Nanobody substitutions at the surface of a Nocardia PIN domain

The target is a PIN domain-containing protein from Nocardia, possibly a single domain of it. The site is largely helical, with neighbouring strands and loops, and mixes charged and hydrophobic side chains.

Target sequence: MILYLDASAIVTETTGRPPARALSAYMKRNLSARLATSVIGFVESVRGCADYGDYPGLMRDLDNRYAKIPVTDRICDLATYLPRRMKSADAIHLASAMQLERELLALVTYDDQMADVAHQLGLPVAMPGKE

Starting nanobody: QVQLQESGGGLVQPGGSLRLSCAASGSIVRFDDMGWYRQAPGKQRELVAAILRSGDAFYADSVKGRFTISRDNAKNTVYLQMNSLKPEDTAVYYCTAFRVFTGSEYWGQGTQVTVSS

A model of the two together, with the target as the first chain:
Amino acid sequence: MILYLDASAIVTETTGRPPARALSAYMKRNLSARLATSVIGFVESVRGCADYGDYPGLMRDLDNRYAKIPVTDRICDLATYLPRRMKSADAIHLASAMQLERELLALVTYDDQMADVAHQLGLPVAMPGKE
Amino acid sequence: QVQLQESGGGLVQPGGSLRLSCAASGSIVRFDDMGWYRQAPGKQRELVAAILRSGDAFYADSVKGRFTISRDNAKNTVYLQMNSLKPEDTAVYYCTAFRVFTGSEYWGQGTQVTVSS
Repeated sequence: MILYLDASAIVTETTGRPPARALSAYMKRNLSARLATSVIGFVESVRGCADYGDYPGLMRDLDNRYAKIPVTDRICDLATYLPRRMKSADAIHLASAMQLERELLALVTYDDQMADVAHQLGLPVAMPGKE
Repeated sequence: QVQLQESGGGLVQPGGSLRLSCAASGSIVRFDDMGWYRQAPGKQRELVAAILRSGDAFYADSVKGRFTISRDNAKNTVYLQMNSLKPEDTAVYYCTAFRVFTGSEYWGQGTQVTVSS
């Protein structure tokens, strides 16, 4: 089983900002799950975390913890078919997570628009700490 | 080592139908999605349809409601049912298969579809 985290989830866990406590508890309940994100999620997370502090070695730490899904022509093509209200980066995340299918335990995100589209597509979504 | 072989192309009148098939052989690789691209002379290739292992399918706007993609996972085969064909559907259709974690894309040699009076 795989947990796919987008940058909003990775930044939350890394920085410890709310709702990080609920997210950490959720991830501990699912320790057997493999973690994955898109290559773009690595870039977004490193850049996003820099707004909140100094995180030396973060790229290496993410590379050790997360399976990295490349952004290929196929992923980009599929992303263009997703609802146009989505930002391009969000569409790439969603197109990547969709490929995981039965292996996907949840798409973990705090972006309401991404979560809404994922629900419409029938993907399991987790937003730990959002009641 | 993976080979994709298309069949079912040909010449058809406007309004007609064709069914394309594509079988993967040498399959030591499981595919996350399979699909069809097309390319007309002088145009960029276009993803026409893709289908996940679950059967969830995606279509280009230009073919929605007219084309149906399906897949037989046991046979490692993908199909494209093309109805209400138009001259603008004339192209070489390529079967493709994809693996998400490696980013690997596999391509057939293509089959010609010609829609003409």

Numbering is sequential along each chain and follows no antibody scheme. Every structure, and every gain, loss or neutral effect, is a computational estimate rather than a measurement.

Round 1. Against the target, p.Phe101Ile in CDR3 makes for a far worse predicted binder. Phe101 lies against a hydrophobic patch of target Ile2, Ala36, Ala67, Ile69 and Leu100, whereas the variant cannot be placed reliably. Isoleucine is also hydrophobic, but its branch next to the backbone may fit poorly.

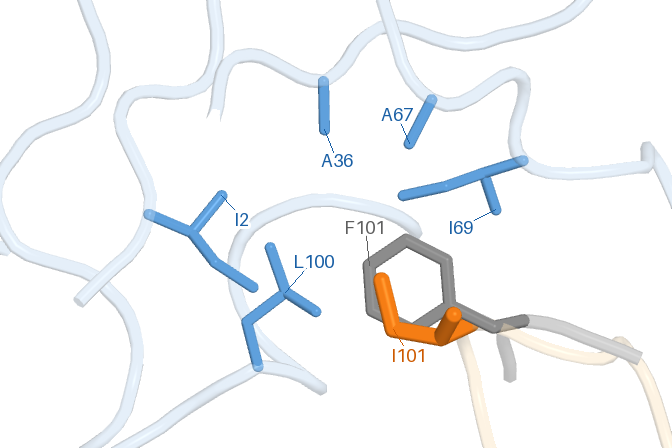
p.Phe101Ile with target Ile2, Ala36, Ala67, Ile69 and Leu100, showing the old side chain in gray, the new in orange and target residues in blue. Each close-up shows one of several predicted models, with close polar atoms joined by dashes; some don't hold up in repeat predictions, and the text doesn't count them.

Round 2. Given p.Ser54Asn in CDR2, predicted binding drops. Ser54 hydrogen-bonds to target Glu101 through both backbone and side chain, while Asn54 merely rests against it. The small hydroxyl probably suits this acid better, and a new contact between binder Leu52 and target Met98 does not compensate.

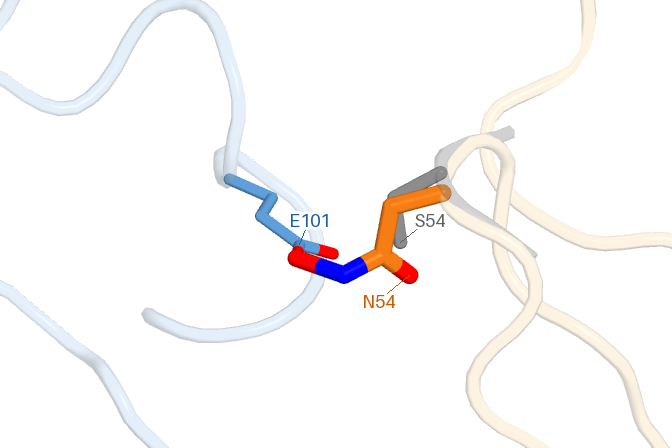
p.Ser54Asn beside target Glu101.

Round 3. The CDR3 variant p.Thr96Ala is compared with the running best, and its modelled binding is judged far worse. Alanine lacks the hydroxyl with which Thr96 hydrogen-bonds to target Arg74. That loss is a plausible cause, although no dependable structure of the variant complex emerges.

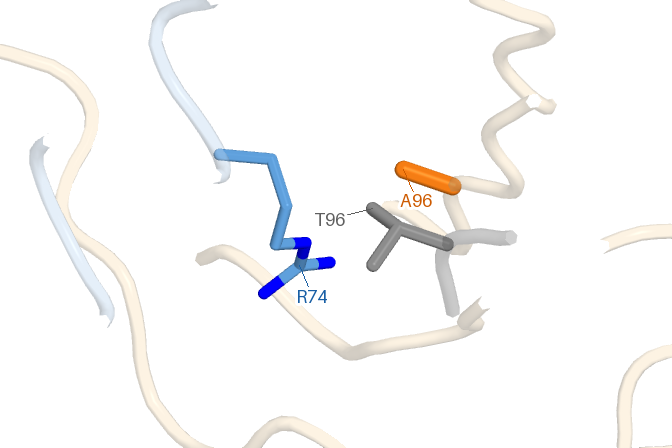
p.Thr96Ala beside target Arg74.

Round 4. For p.Phe98Met in CDR3, the computed outcome is negative for binding. Both side chains touch target Thr72, Arg74, Ile75 and Gln99, and contacts are even added elsewhere, so the contacts do not explain the decline. A flat, rigid ring may fill this space better than a flexible chain.

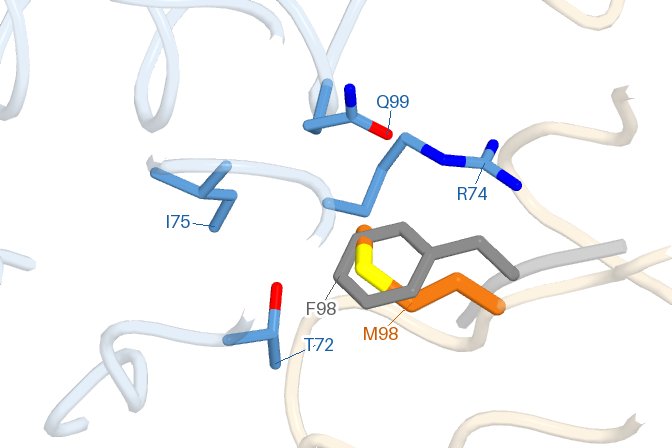
p.Phe98Met among target Thr72, Arg74, Ile75 and Gln99.

Round 5. Versus the running best, the CDR3 variant p.Val100Ala is expected to bind more weakly. Val100 reaches target Ile69 and Gln99, but Ala100 reaches only Gln99, suggesting that useful nonpolar bulk is lost.

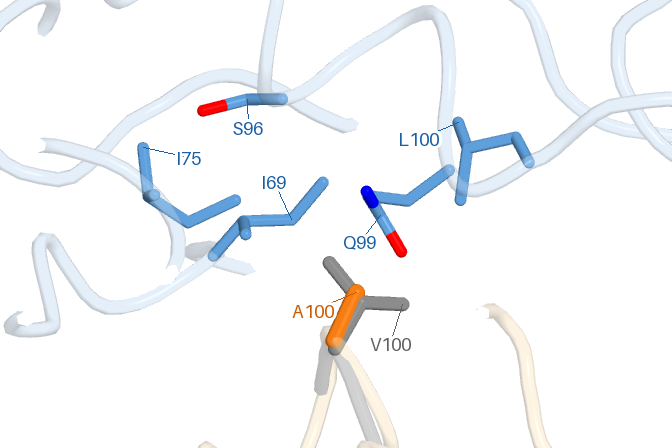
p.Val100Ala with target Ile69, Gln99 and nearby residues.

Round 6. In CDR3, p.Phe101Met makes for a better predicted binder and becomes the running best. Met101 keeps target Ile69 and Leu100 but gives up Ile2, Ala36 and Ala67, and binder Val100 also loses Ile69. The smaller footprint does not explain the gain. Unbranched methionine may settle into the patch more easily than either phenylalanine or isoleucine.

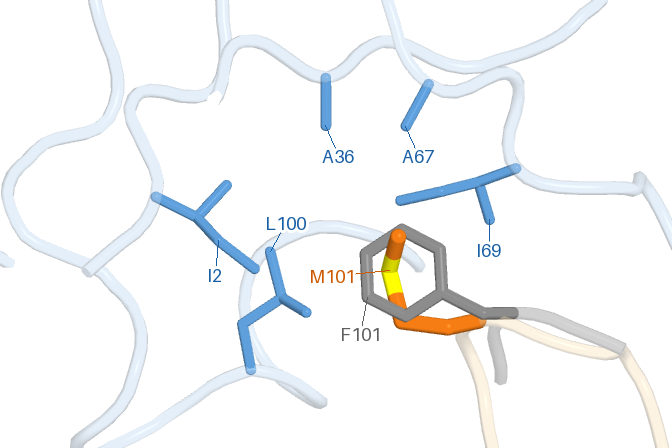
p.Phe101Met with target Ile2, Ala36, Ala67, Ile69 and Leu100.

Round 7. Given p.Asp32Tyr in CDR1 and p.Arg53Asn in CDR2, predicted binding drops sharply. Beforehand, Asp32 touches target Gln99, and Arg53 makes a backbone hydrogen bond to target Glu101. The variant's placement is too uncertain to reveal new contacts, and neither substitution can be blamed alone.

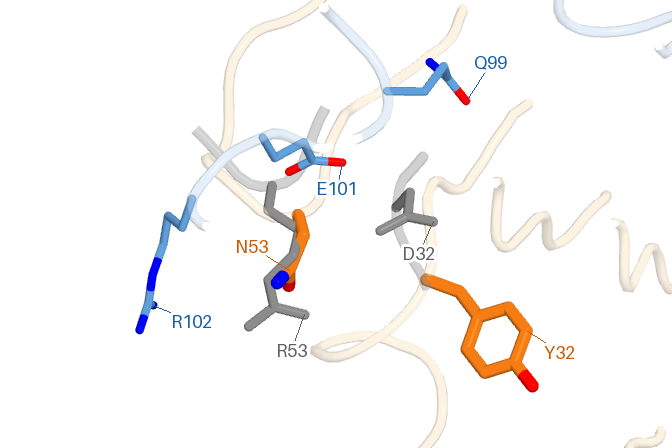
p.Asp32Tyr and p.Arg53Asn with target Gln99, Glu101 and Arg102.

Round 8. The CDR2 variant p.Arg53Tyr is judged far worse than the running best in modelled binding. It removes a positive charge near target Arg102, yet Tyr53 only grazes target Glu101 and the backbone hydrogen bond disappears. Binder Phe58 also loses target Leu78. Arginine probably helps seat CDR2 against the acid, outweighing any repulsion.

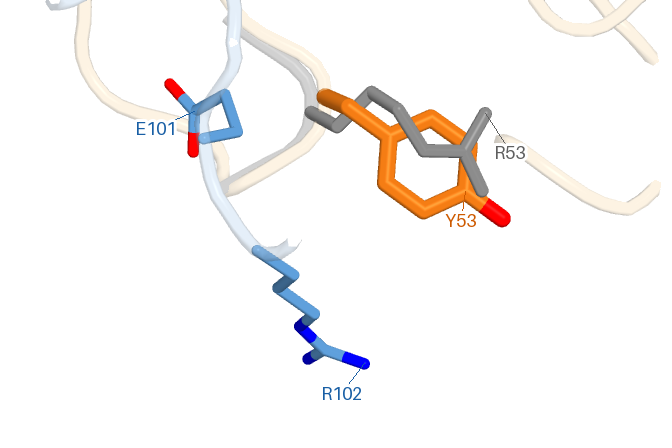
p.Arg53Tyr beside target Glu101 and Arg102.

Round 9. The CDR1 variant p.Asp32Asn is expected to bind more tightly than the running best, and replaces it. Asn32 keeps the contact with target Gln99 and adds a hydrogen bond to its backbone. The likely advantage is an amide that can donate a hydrogen bond at almost the same size. Like-charge approaches also vanish, between binder Arg53 and target Arg102 and between binder Asp56 and target Glu101.

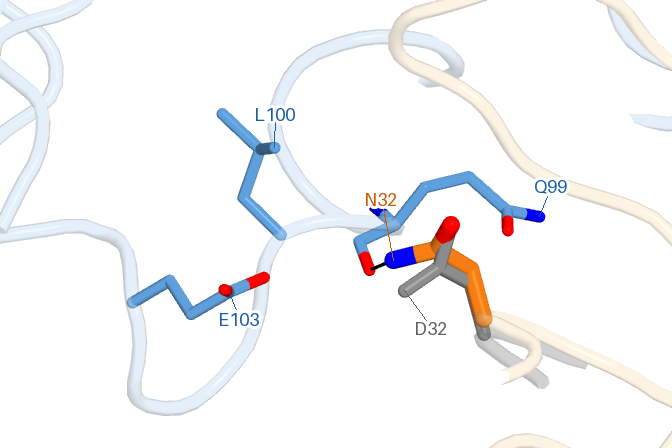
p.Asp32Asn with target Gln99, Leu100 and Glu103.

Round 10. For p.Asp56Lys in CDR2 with p.Phe98Tyr in CDR3, the computed outcome is positive for binding, and both are carried forward. Tyr98 preserves the ring's contacts and adds a hydrogen bond to target Thr72. Asp56 has no stable partner, and Lys56 only brushes target Leu121, though its positive charge may suit the region around target Glu101. Either substitution, or both, could be responsible.

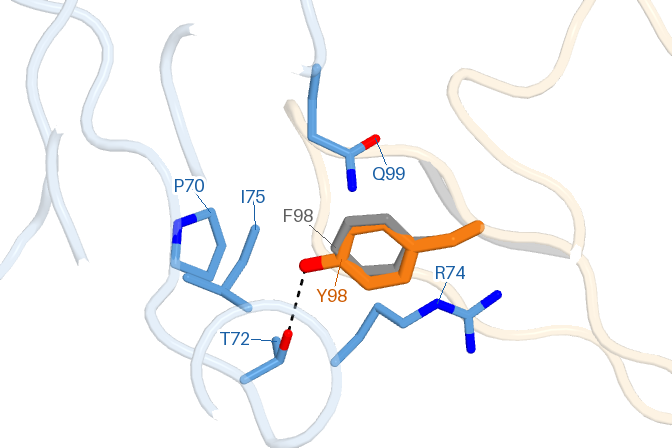
p.Phe98Tyr among target Pro70, Thr72, Arg74, Ile75 and Gln99.

Round 11. Together, p.Asn32Leu in CDR1 and p.Tyr59Trp in CDR2 make for a far worse predicted binder. Nonpolar Leu32 loses the hydrogen bond to target Gln99 and finds no lasting contact. Binder Asp33 also loses Gln99, along with its salt bridge to target Arg74. Position 59 skims target Tyr81 either way, so disruption of CDR1 seems the likelier cause, although it is not isolated.

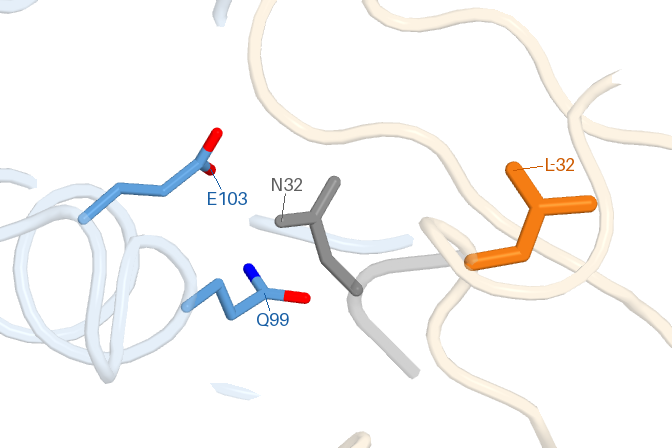
p.Asn32Leu beside target Gln99 and Glu103.

Round 12. Given p.Thr96Phe and p.Tyr98Phe in CDR3, predicted binding drops steeply. Phe96 touches target Arg74 without hydrogen-bonding to it, and Phe98 loses the bond to target Thr72. Binder framework residue Leu47 also loses target Arg74 and Leu78 and its backbone hydrogen bond to Tyr81. Missing hydroxyls and added bulk may both contribute, consistent with round 3.

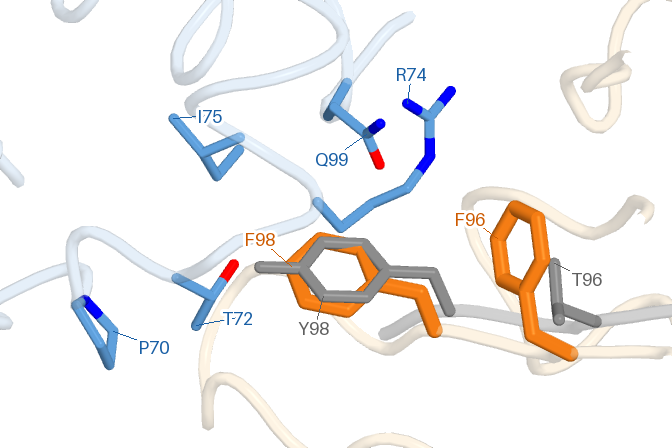
p.Thr96Phe and p.Tyr98Phe with target Thr72, Arg74 and nearby residues.

Round 13. The CDR1 variant p.Asp33Ser is judged about equivalent in modelled binding and is not retained. Ser33 replaces the salt bridge to target Arg74 with a hydrogen bond and still bonds to target Gln99. Binder Glu105 now pairs with Arg74, which may offset losses that include the salt bridge from binder Arg53 to target Glu103.

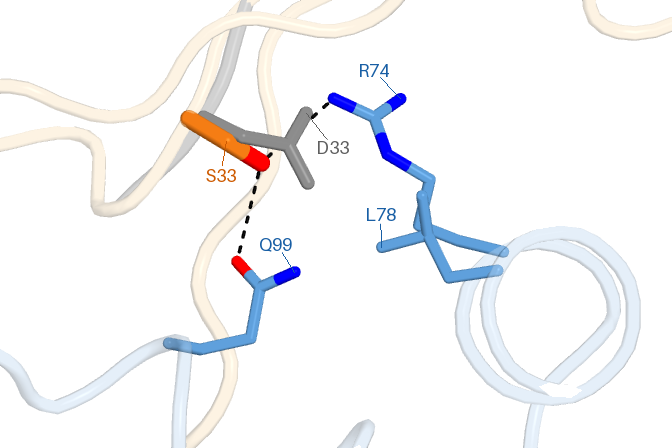
p.Asp33Ser with target Arg74, Leu78 and Gln99.

Round 14. Versus the running best, the CDR1 variant p.Asn32Arg is expected to bind far more weakly. Arg32 gives up the hydrogen bond to the target Gln99 backbone, instead touching target Leu100 and forming a salt bridge with Glu103. Binder Arg53 loses its own bridge to Glu103, so the longer side chain apparently just displaces an existing charge pair.

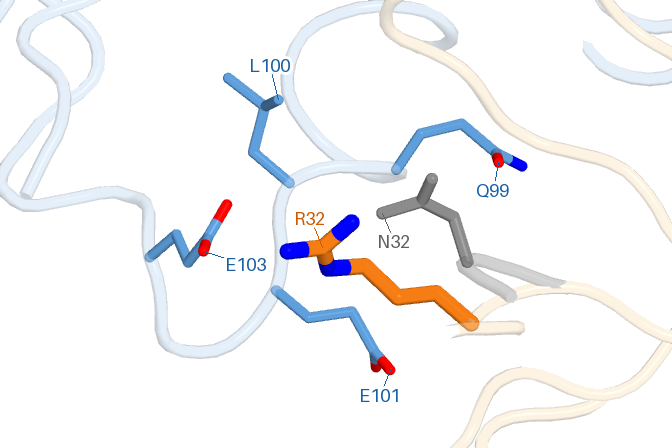
p.Asn32Arg with target Gln99, Leu100, Glu101 and Glu103.

Round 15. For p.Tyr59Phe in CDR2 with p.Tyr98Ala in CDR3, the computed outcome is negative for binding. Position 59 stays in marginal contact with target Tyr81. Ala98 loses target Thr72, Ile75 and Gln99 and scarcely reaches Arg74. Removal of the ring is the more plausible cause, though the substitutions are not separated.

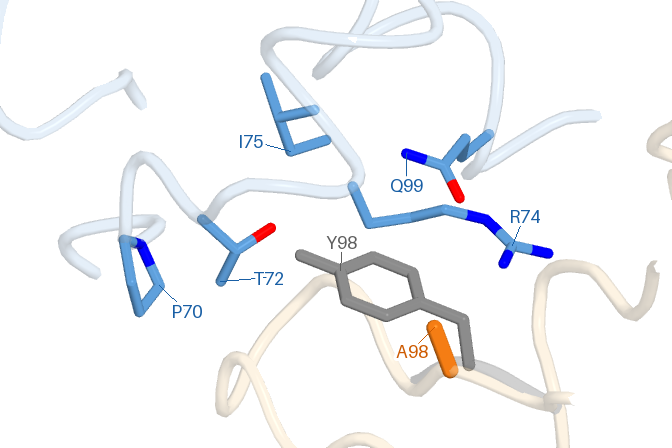
p.Tyr98Ala among target Pro70, Thr72, Arg74, Ile75 and Gln99.

The overall best is the round 10 design, carrying p.Asp32Asn, p.Asp56Lys, p.Phe98Tyr and p.Phe101Met. It is predicted to bind far better than the start, with a confidently modelled interface.

Final nanobody: QVQLQESGGGLVQPGGSLRLSCAASGSIVRFNDMGWYRQAPGKQRELVAAILRSGKAFYADSVKGRFTISRDNAKNTVYLQMNSLKPEDTAVYYCTAYRVMTGSEYWGQGTQVTVSS

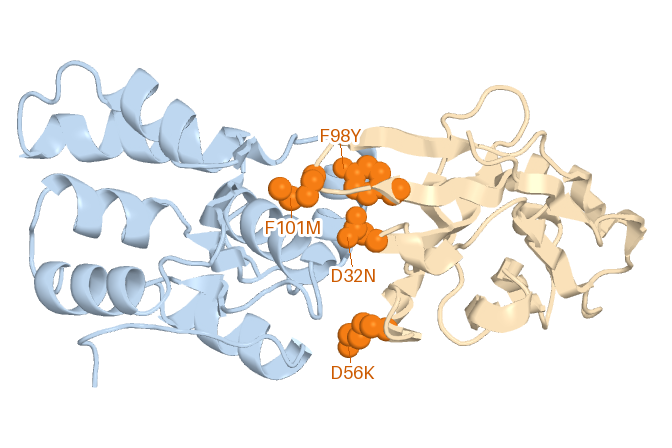
The final complex, with the target in pale blue, the binder in pale orange and side chains that differ from the start as orange spheres.

The predictions favor a binder with compact polar side chains at several positions: Asn32 for the target Gln99 backbone, Ser54 for target Glu101, and Thr96 and either Asp33 or Ser33 for target Arg74. They also favor keeping binder Arg53 beside target Glu101 and Glu103. In CDR3 they prefer an aromatic ring at 98, valine over alanine at 100, and flexible methionine at 101 against target Ile69 and Leu100. Binder Tyr98 and Lys56 are supported only as a pair. Binder Tyr37, Leu47 and Phe58 cover the target helix bearing Asp77, Leu78 and Tyr81, but are never varied.

The predictions disfavor enlarging binder position 32 or 54, replacing Arg53 with a neutral residue, removing the hydroxyl at 96 or the ring at 98, and placing isoleucine at 101.